# Substitutions in a nanobody against a 4'-phosphopantetheinyl transferase domain-containing protein

The target is a 4'-phosphopantetheinyl transferase domain-containing protein from Debaryomycetaceae.

Target sequence, possibly a single domain: MNKYGLVLGIGADILQSTRIARLLTKSPSFVSKFSKRILHPTYEYPKLEKLAQSQQVQYLSGAWCAKEAVFKTLDLPDQKQFEFKSWYRYYDSNGKPYIKNDMYKHSDEEFHLSISHDDSIVMATVLRQKIINV

Starting nanobody, numbered sequentially: QVQLQESGGGLVQPGGSLRLSCAASGFTLGSYDTSWVRQAPGEGREWVSTILWGSVLTYYADSVEGRFTIARDNVKNTLYLLMDSLKSDDTAVYYCARDPSDSLSEDYDYWGQGTQVTVSS

Structure prediction before any mutation:
Amino acid sequence: MNKYGLVLGIGADILQSTRIARLLTKSPSFVSKFSKRILHPTYEYPKLEKLAQSQQVQYLSGAWCAKEAVFKTLDLPDQKQFEFKSWYRYYDSNGKPYIKNDMYKHSDEEFHLSISHDDSIVMATVLRQKIINV
Amino acid sequence: QVQLQESGGGLVQPGGSLRLSCAASGFTLGSYDTSWVRQAPGEGREWVSTILWGSVLTYYADSVEGRFTIARDNVKNTLYLLMDSLKSDDTAVYYCARDPSDSLSEDYDYWGQGTQVTVSS
């Protein structure tokens, strides 16, 4: 069986983690409101609660950046319905990162993820592929 | 040159409504996080609401959530604050401000002149 990947889109996002840190200073409850909107409630939010505050900024920055990159790969109908908290990062047995949404209607697609950090800069790249068996 | 210009303030009775506008020039509103901030007489500045660039997420201070709505019109490059169910505690000068994204130590990098909102019977 031959598998081919048709590229349907590529998305990239770059941000300074200081942007996220600054947003979190706006009010005492902002961290909770922002985090619940950005993070998957089952697979991501509980993990945030176990982190020290400096680690929380980095965790949120990576999640936000990755999900913005996903958004840029999507067709307009899926962009219109986009919710950050519906997507989550996962890793295969080799530790390679992917990102998925269990409610996403196209089961023949994969979203490959790469995240890089340098100081306060976070970059994410997402490749959306349709998998075709010939 | 970056400029922000607020309008729409005024005198209103408790329970009333107002819509504030903030016309932006010299930058694209959709490329920055932007906020409404208010200052009551003799008090410090209080964050009211923020709209994030890119994904249009909105956030509100607990004191205004459910009553105020922030919105952005990318065609007119204008930020709005729709204020419903106004209370005397909402009396303040309201500013729109651009949120810097690259420094923890900086205040908002650009401010409007402010517009007065007065809630009294």
């Amino acid at each position: 069986m031959n598998k081919y990947g048709l590229v349907l889109g590529i998305g990239a996002d770059i941000l300074q983690s200081t942007r996220i840190a600054r947003l979190l200073t706006k009010s005492p409850s902002f961290v909770s409101k922002f985090s619940k909107r950005i993070l998957h409630p089952t697979y991501e939010y509980p993990k945030l609660e176990k982190l020290a505050q400096s680690q929380q900024v980095q965790y949120l920055s990576g999640a936000w950046c990755a999900k913005e990159a996903v958004f840029k790969t999507l067709d307009l109908p899926d962009q219109k319905q986009f919710e950050f908290k519906s997507w989550y990062r996962y890793y295969d047995s080799n530790g390679k990162p992917y990102i998925k949404n269990d409610m996403y209607k196209h089961s023949d697609e994969e979203f490959h993820l790469s995240i890089s950090h340098d100081d306060s800069i976070v970059m994410a790249t997402v490749l959306r592929q349709k998998i075709i068996n010939v | 040159q970056v400029q922000l210009q607020e309008s729409g303030g005024g005198l209103v009775q408790p329970g009333g409504s107002l819509r504030l506008s903030c016309a932006a020039s010299g930058f694209t509103l959709g490329s920055y996080d932007t906020s409404w901030v208010r200052q009551a007489p003799g008090e410090g500045r209080e964050w009211v609401s923020t709209i994030l660039w890119g994904s249009v997420l909105t956030y509100y201070a607990d004191s205004v959530e459910g009553r105020f709505t922030i919105a952005r019109d990318n065609v007119k490059n204008t930020l709005y604050l729709l204020m419903d169910s106004l209370k005397s505690d909402d009396t303040a000068v309201y500013y729109c401000a651009r949120d810097p994204s690259d420094s923890l130590s900086e205040d908002y990098d650009y401010w409007g002149q402010g517009t007065q909102v007065t809630v009294s019977s």

Every structure and binding outcome here is computed, and none is measured.

## Ser55 to Gly, Asp107 to Thr

In the starting nanobody, CDR2 Ser55 hydrogen-bonds to target Glu68, and CDR3 Asp107 grazes target Arg22. The mutant is a far poorer predicted binder, with no reliable placement on the target. Losing the hydroxyl and loosening the loop may contribute. The starting design remains the template, the best design so far, from which each mutant is made.

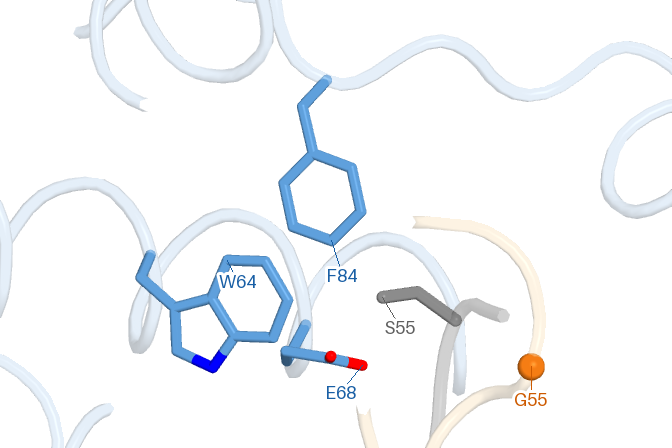
Ser55 to Gly, overlaid on the template's pose near target Trp64, Glu68 and Phe84, with the old side chain gray, the new residue orange and target residues blue. In every panel, a dashed line is a polar contact in that particular model; the text goes by what most predictions agree on, which may be fewer bonds.

## Leu57 to Trp, Ser101 to Thr

CDR2 Leu57 rests against target Arg37 and Trp64, while CDR3 Ser101 makes a backbone hydrogen bond with target Thr18. This mutant is a better predicted binder and becomes the template. Trp57 reaches target Phe34, Arg37, Ile38 and Phe84, whereas Thr101 makes only light contact. The broad indole probably suits this largely hydrophobic patch, although neither substitution is tested alone.

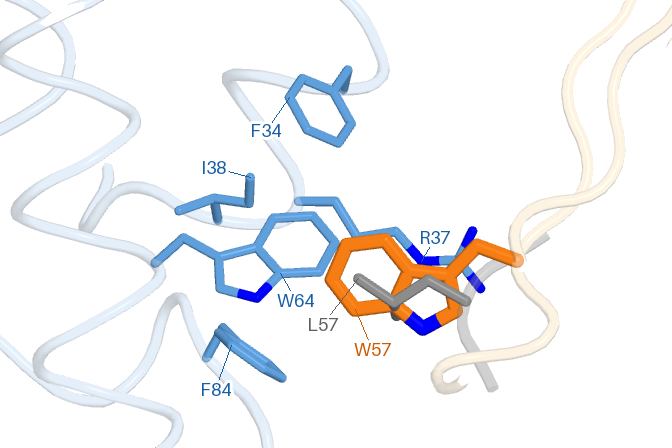
Leu57 to Trp among target Phe34, Arg37, Ile38, Trp64 and Phe84.

## Ser35 to Gly

Ser35 of CDR1 only brushes target Lys26. Its replacement gives a much poorer predicted binder that cannot be docked with confidence. So faint a contact does not explain the loss; serine may instead support the nanobody's own fold.

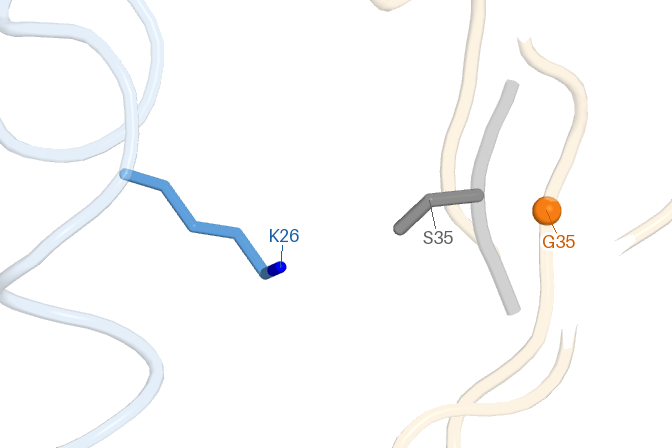
Ser35 to Gly near target Lys26.

## Trp57 to Tyr, Ser103 to Arg, Ser105 to Asp

Trp57 covers the hydrophobic patch, while CDR3 Ser103 and Ser105 skim target Thr18 and Arg22, respectively. Predicted binding is far poorer, and no dependable complex emerges. Tyrosine may cover the patch less well, but the new charges could also be responsible.

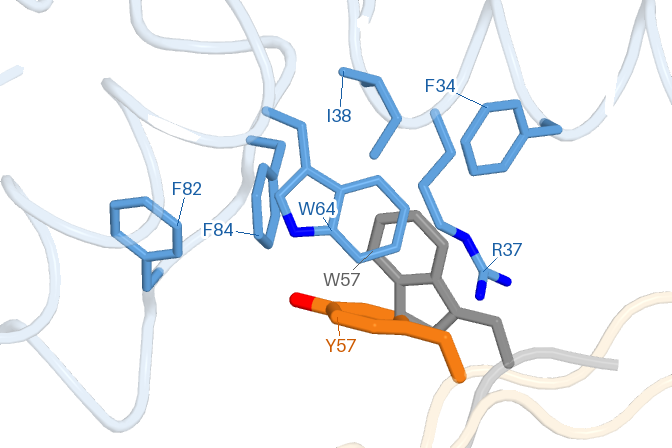
Trp57 to Tyr near target Phe34, Arg37, Ile38 and Phe84.

## Ser55 to Thr, Ser105 to Ile, Tyr108 to Lys

Ser55 now grazes target Trp64, Ser105 skims target Arg22, and CDR3 Tyr108 hydrogen-bonds to target Lys26. The result is a far poorer predicted binder. None of the new residues keeps a stable contact, and framework Trp47 loses its packing against target Lys26 and Ser27. A lysine facing another lysine plausibly causes repulsion.

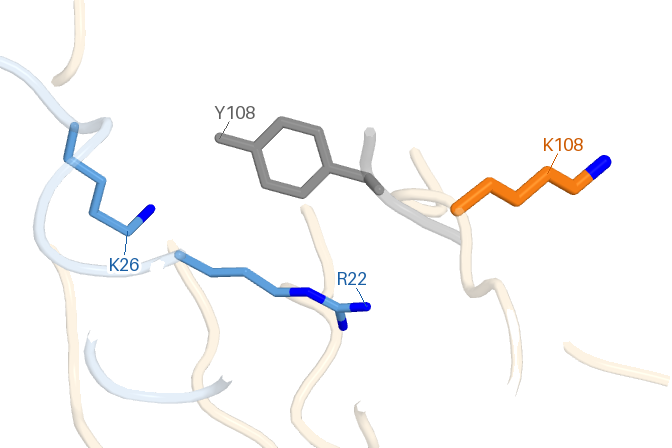
Tyr108 to Lys near target Arg22 and Lys26.

## Ser35 to Thr, Leu52 to Ile, Tyr108 to Gly

CDR2 Leu52 nestles against target Leu23, Phe34 and Trp64; Ser35 and Tyr108 both meet target Lys26. This mutant is a poorer predicted binder. Ile52 misses target Phe34, Thr35 and Gly108 make no lasting contact, and binder Asp99 loses its salt bridge to target Arg22. Altered branching and the missing tyrosine may both matter.

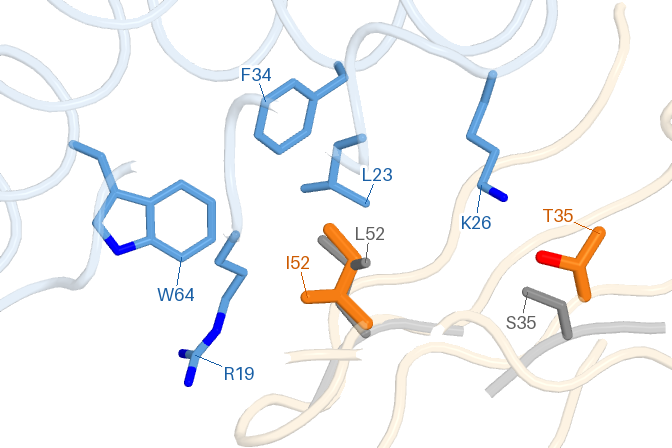
Leu52 to Ile and Ser35 to Thr near target Leu23, Lys26, Phe34 and Trp64.

## Tyr59 to Ala, Asp99 to Ser, Asp107 to Asn

CDR2 Tyr59 lies against target Phe30, Lys33 and Phe34. In CDR3, Asp99 forms salt bridges with target Arg22 and Lys26, and Asp107 grazes that arginine. The mutant is a far poorer predicted binder, without a credible pose. Removing a ring and two negative charges probably weakens both packing and attraction to this basic surface.

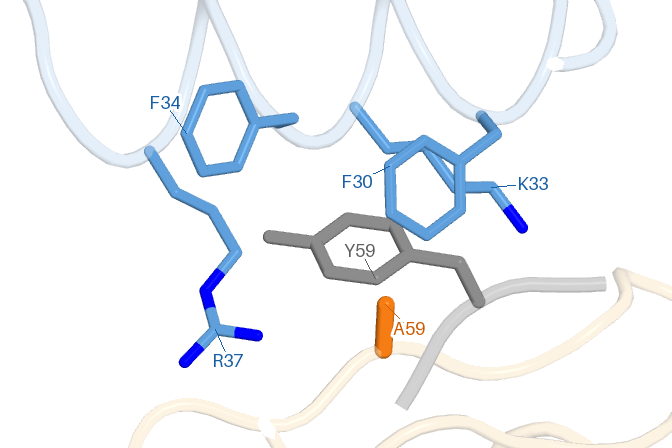
Tyr59 to Ala near target Phe30, Lys33, Phe34 and Arg37.

## Trp53 to Gln, Thr101 to Asp, Ser103 to Tyr

CDR2 Trp53 meets target Arg19 through packing and a backbone hydrogen bond; Thr101 and Ser103 sit loosely by target Thr18. Predicted binding is about the same, so the template stays. Gln53 still leans on target Arg19, suggesting that the indole is dispensable. Tyr103 takes over from binder Leu104 against target Thr18.

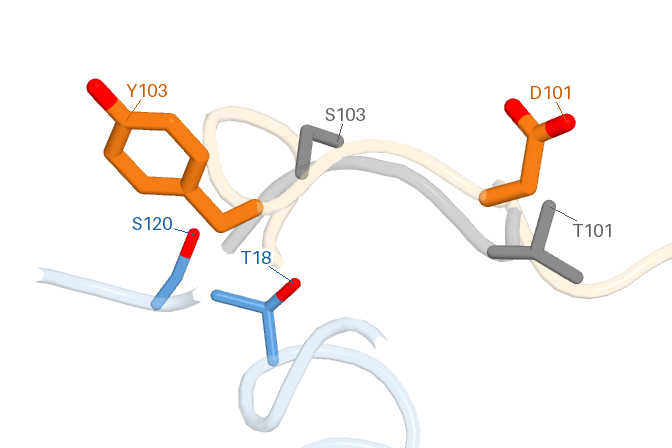
Ser103 to Tyr and Thr101 to Asp with target Thr18 and Ser120.

## Glu106 to Gln, Tyr108 to Ile

CDR3 Glu106 lightly touches target Arg22, and Tyr108 bonds to target Lys26. A far poorer predicted binder results, with its placement uncertain. Isoleucine cannot reproduce the tyrosine's side-chain hydrogen bond, and glutamine removes a complementary charge; either could contribute.

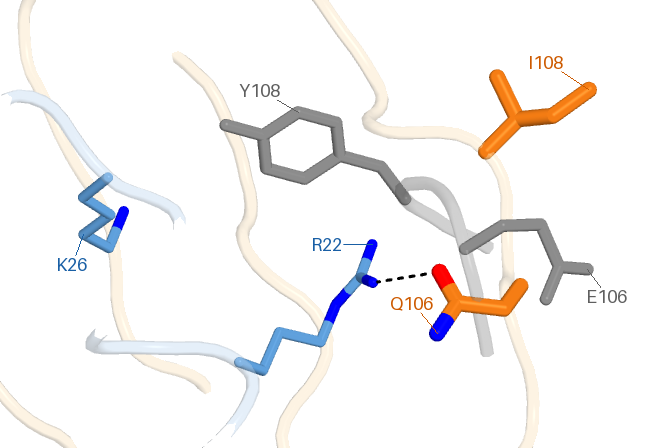
Tyr108 to Ile and Glu106 to Gln near target Arg22 and Lys26.

## Ser55 to Arg

The template's Ser55 makes only a glancing contact with target Trp64. This single substitution gives a far better predicted binder and is carried forward. Arg55 forms a salt bridge with target Glu68 and lies against target Phe71 and Phe84. Arginine apparently has the length to span the aromatic surface and bring a positive charge to the glutamate, which serine, glycine and threonine cannot do.

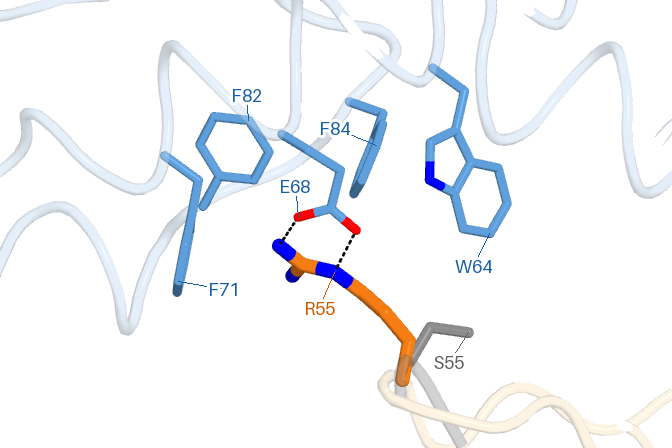
Ser55 to Arg among target Trp64, Glu68, Phe71 and Phe84.

## Trp57 to Leu, Tyr108 to Phe

Trp57 spans the hydrophobic patch, now including target Trp64, while Tyr108 leans on target Arg22 and bonds to Lys26. The mutant is a much poorer predicted binder. Leu57 falls short of target Phe34 and Ile38, Phe108 loses the hydrogen bond, and binder Asp33 loses its salt bridge to target Arg19. Both indole size and the tyrosine hydroxyl may count.

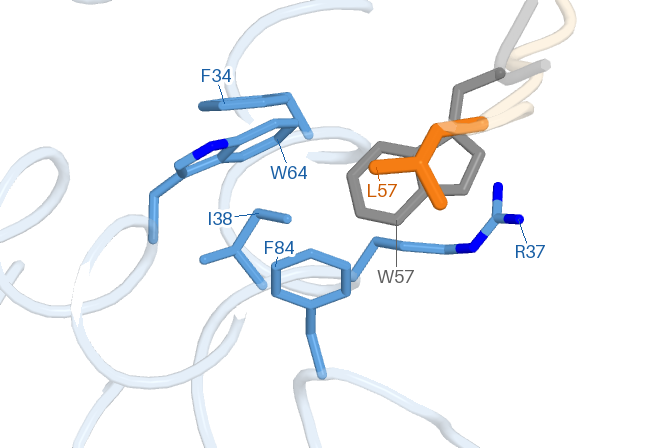
Trp57 to Leu near target Phe34, Arg37, Ile38, Trp64 and Phe84.

## Leu104 to Pro

Leu104 of CDR3 just reaches target Thr18. The mutant is a comparable predicted binder and is not kept. Pro104 settles against that threonine, and binder Ser105 and Asp107 gain backbone hydrogen bonds to target Arg22. Added contacts therefore need not improve a prediction.

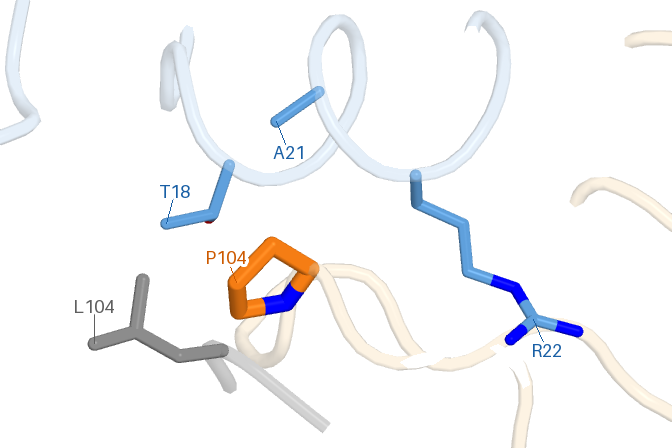
Leu104 to Pro near target Thr18, Ala21 and Arg22.

## Trp53 to Gly, Pro100 to Ala, Ser105 to Thr

Trp53 engages target Arg19; in CDR3, Pro100 presses against target Arg22, which Ser105 grazes. The mutant is a better predicted binder, and all three substitutions enter the template. Gly53 keeps the backbone hydrogen bond, while Ala100 and Thr105 touch only lightly. Binder Thr101 gains packing and a backbone-to-backbone hydrogen bond with target Arg19, and binder Asp107 gains a salt bridge to target Arg22. Less bulk and rigidity may let CDR3 fit this helix more closely.

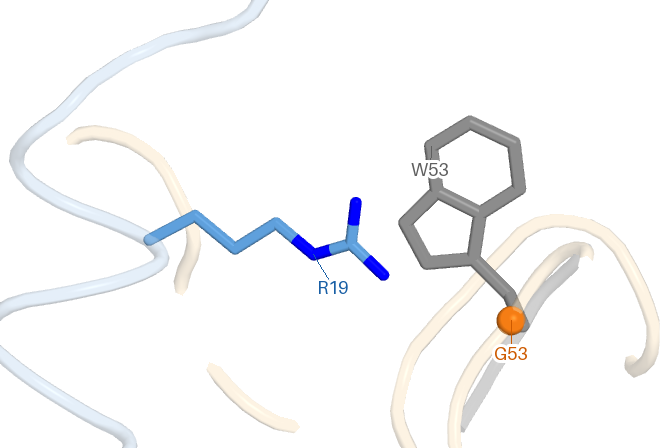
Trp53 to Gly beside target Arg19.

## Asp102 to Phe

CDR3 Asp102 brushes target Gln16 and Thr18. Predicted binding is essentially unchanged, and the template stands. Phe102 and binder Thr101 now rest on target Gln16, but covering this polar residue seems to add little.

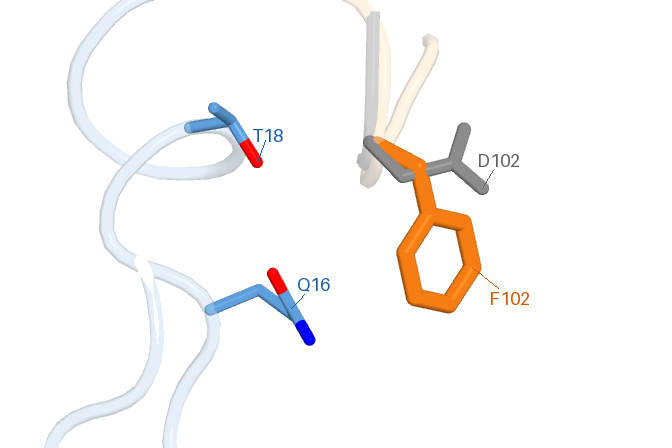
Asp102 to Phe near target Gln16 and Thr18.

## Asp33 to Trp, Asp102 to Tyr, Thr105 to Asp

CDR1 Asp33 forms a salt bridge with target Arg19 and touches Leu23; binder Asp102 and Thr105 make marginal contacts. This is a far poorer predicted binder. Trp33 lies against target Arg19, Leu23 and Trp64, Tyr102 meets target Gln16, and Asp105 has no stable partner. Binder Gly53 and Thr101 lose their backbone bonds to target Arg19, suggesting that bulk cannot replace the polar network there.

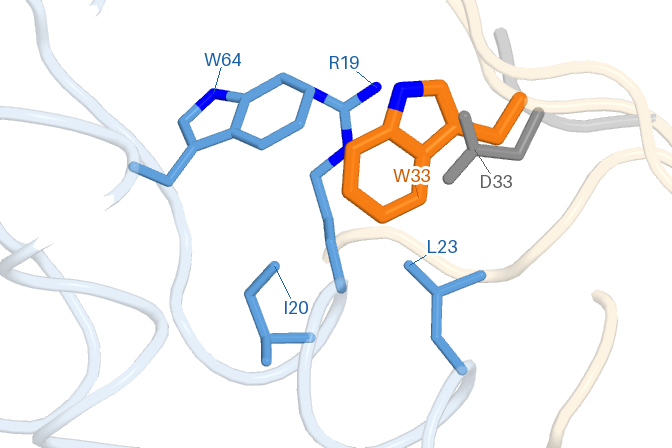
Asp33 to Trp near target Arg19, Ile20, Leu23 and Trp64.

## Trp57 to Glu, Ala100 to Trp

Trp57 contacts target Arg37, Ile38, Trp64 and Phe84, while Ala100 skims target Arg19 and Arg22. The pair yields a much poorer predicted binder. Glu57 gains a salt bridge to target Arg37 but abandons the hydrophobic residues. Trp100 makes little contact and may displace CDR3, since binder Thr101 loses its backbone bonds.

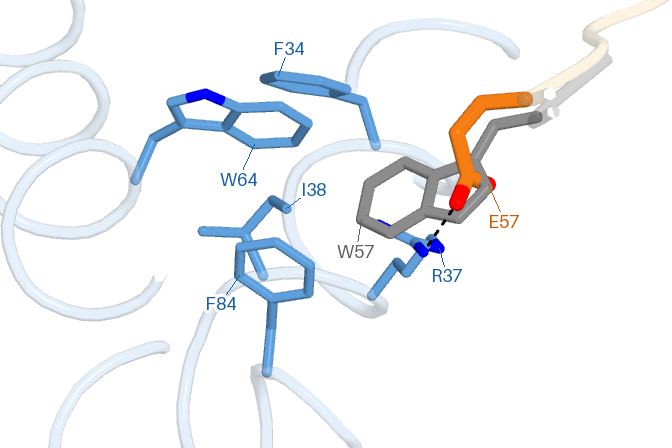
Trp57 to Glu near target Arg37, Ile38, Trp64 and Phe84.

## Asp33 to Tyr, Trp57 to Lys

Asp33 pairs with target Arg19, and Trp57 covers the hydrophobic patch. The mutant is a far poorer predicted binder, with no trustworthy pose. Likely causes are the removal of the carboxylate and the exchange of the indole for a positive charge beside target Arg37.

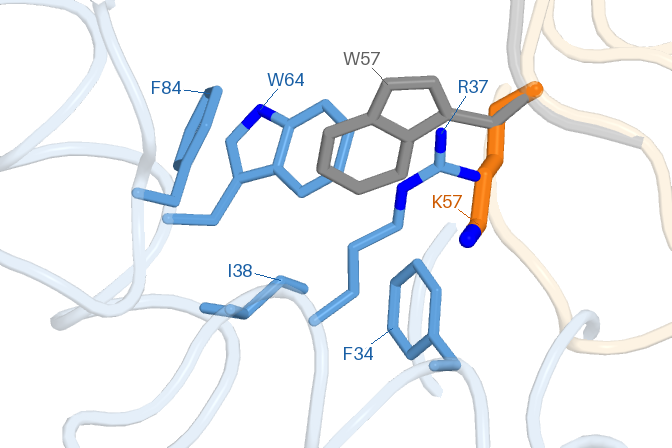
Trp57 to Lys, overlaid on the template's pose near target Arg37, Ile38, Trp64 and Phe84.

## The final template

The best design carries Trp53 to Gly, Ser55 to Arg, Leu57 to Trp, Pro100 to Ala, Ser101 to Thr and Ser105 to Thr. It is a far better predicted binder than the starting nanobody, with a confidently modelled interface.

Final sequence: QVQLQESGGGLVQPGGSLRLSCAASGFTLGSYDTSWVRQAPGEGREWVSTILGGRVWTYYADSVEGRFTIARDNVKNTLYLLMDSLKSDDTAVYYCARDATDSLTEDYDYWGQGTQVTVSS

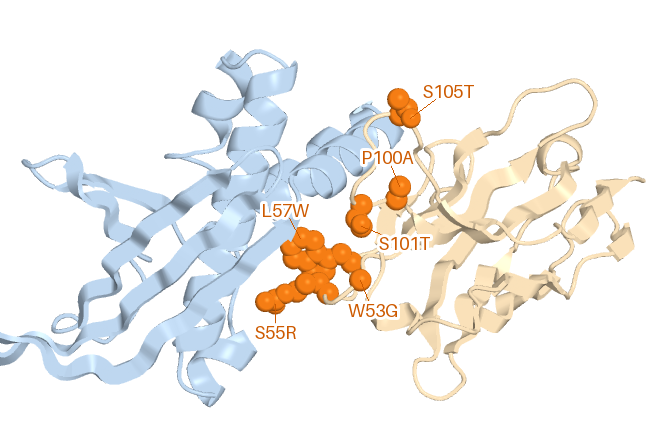
The final complex, with the target pale blue, the binder pale orange and side chains that differ from the start as orange spheres.

## What the predictions favor

In CDR2, the predictions favor a long, positive side chain at position 55 to reach target Glu68; arginine there is the only gain traced to a single substitution. They also favor a large aromatic, Trp57, over target Ile38, Trp64 and Phe84. Binder Trp47, Leu52 and Tyr59 extend the nonpolar contact across target Leu23, Phe30 and Phe34.

Along the target's basic helix, they favor acidic and hydrogen-bonding partners: binder Asp33 for target Arg19, binder Asp107 for target Arg22, and binder Asp99 and Tyr108 for target Lys26. Small residues at binder positions 53 and 100 appear to allow closer backbone contact, while positions 102 and 104 tolerate the single substitutions tried.

The predictions disfavor glycine at binder position 35. They also argue against replacing binder Trp57 or Tyr108, or removing those acidic partners, although that evidence comes from mutants with several substitutions at once.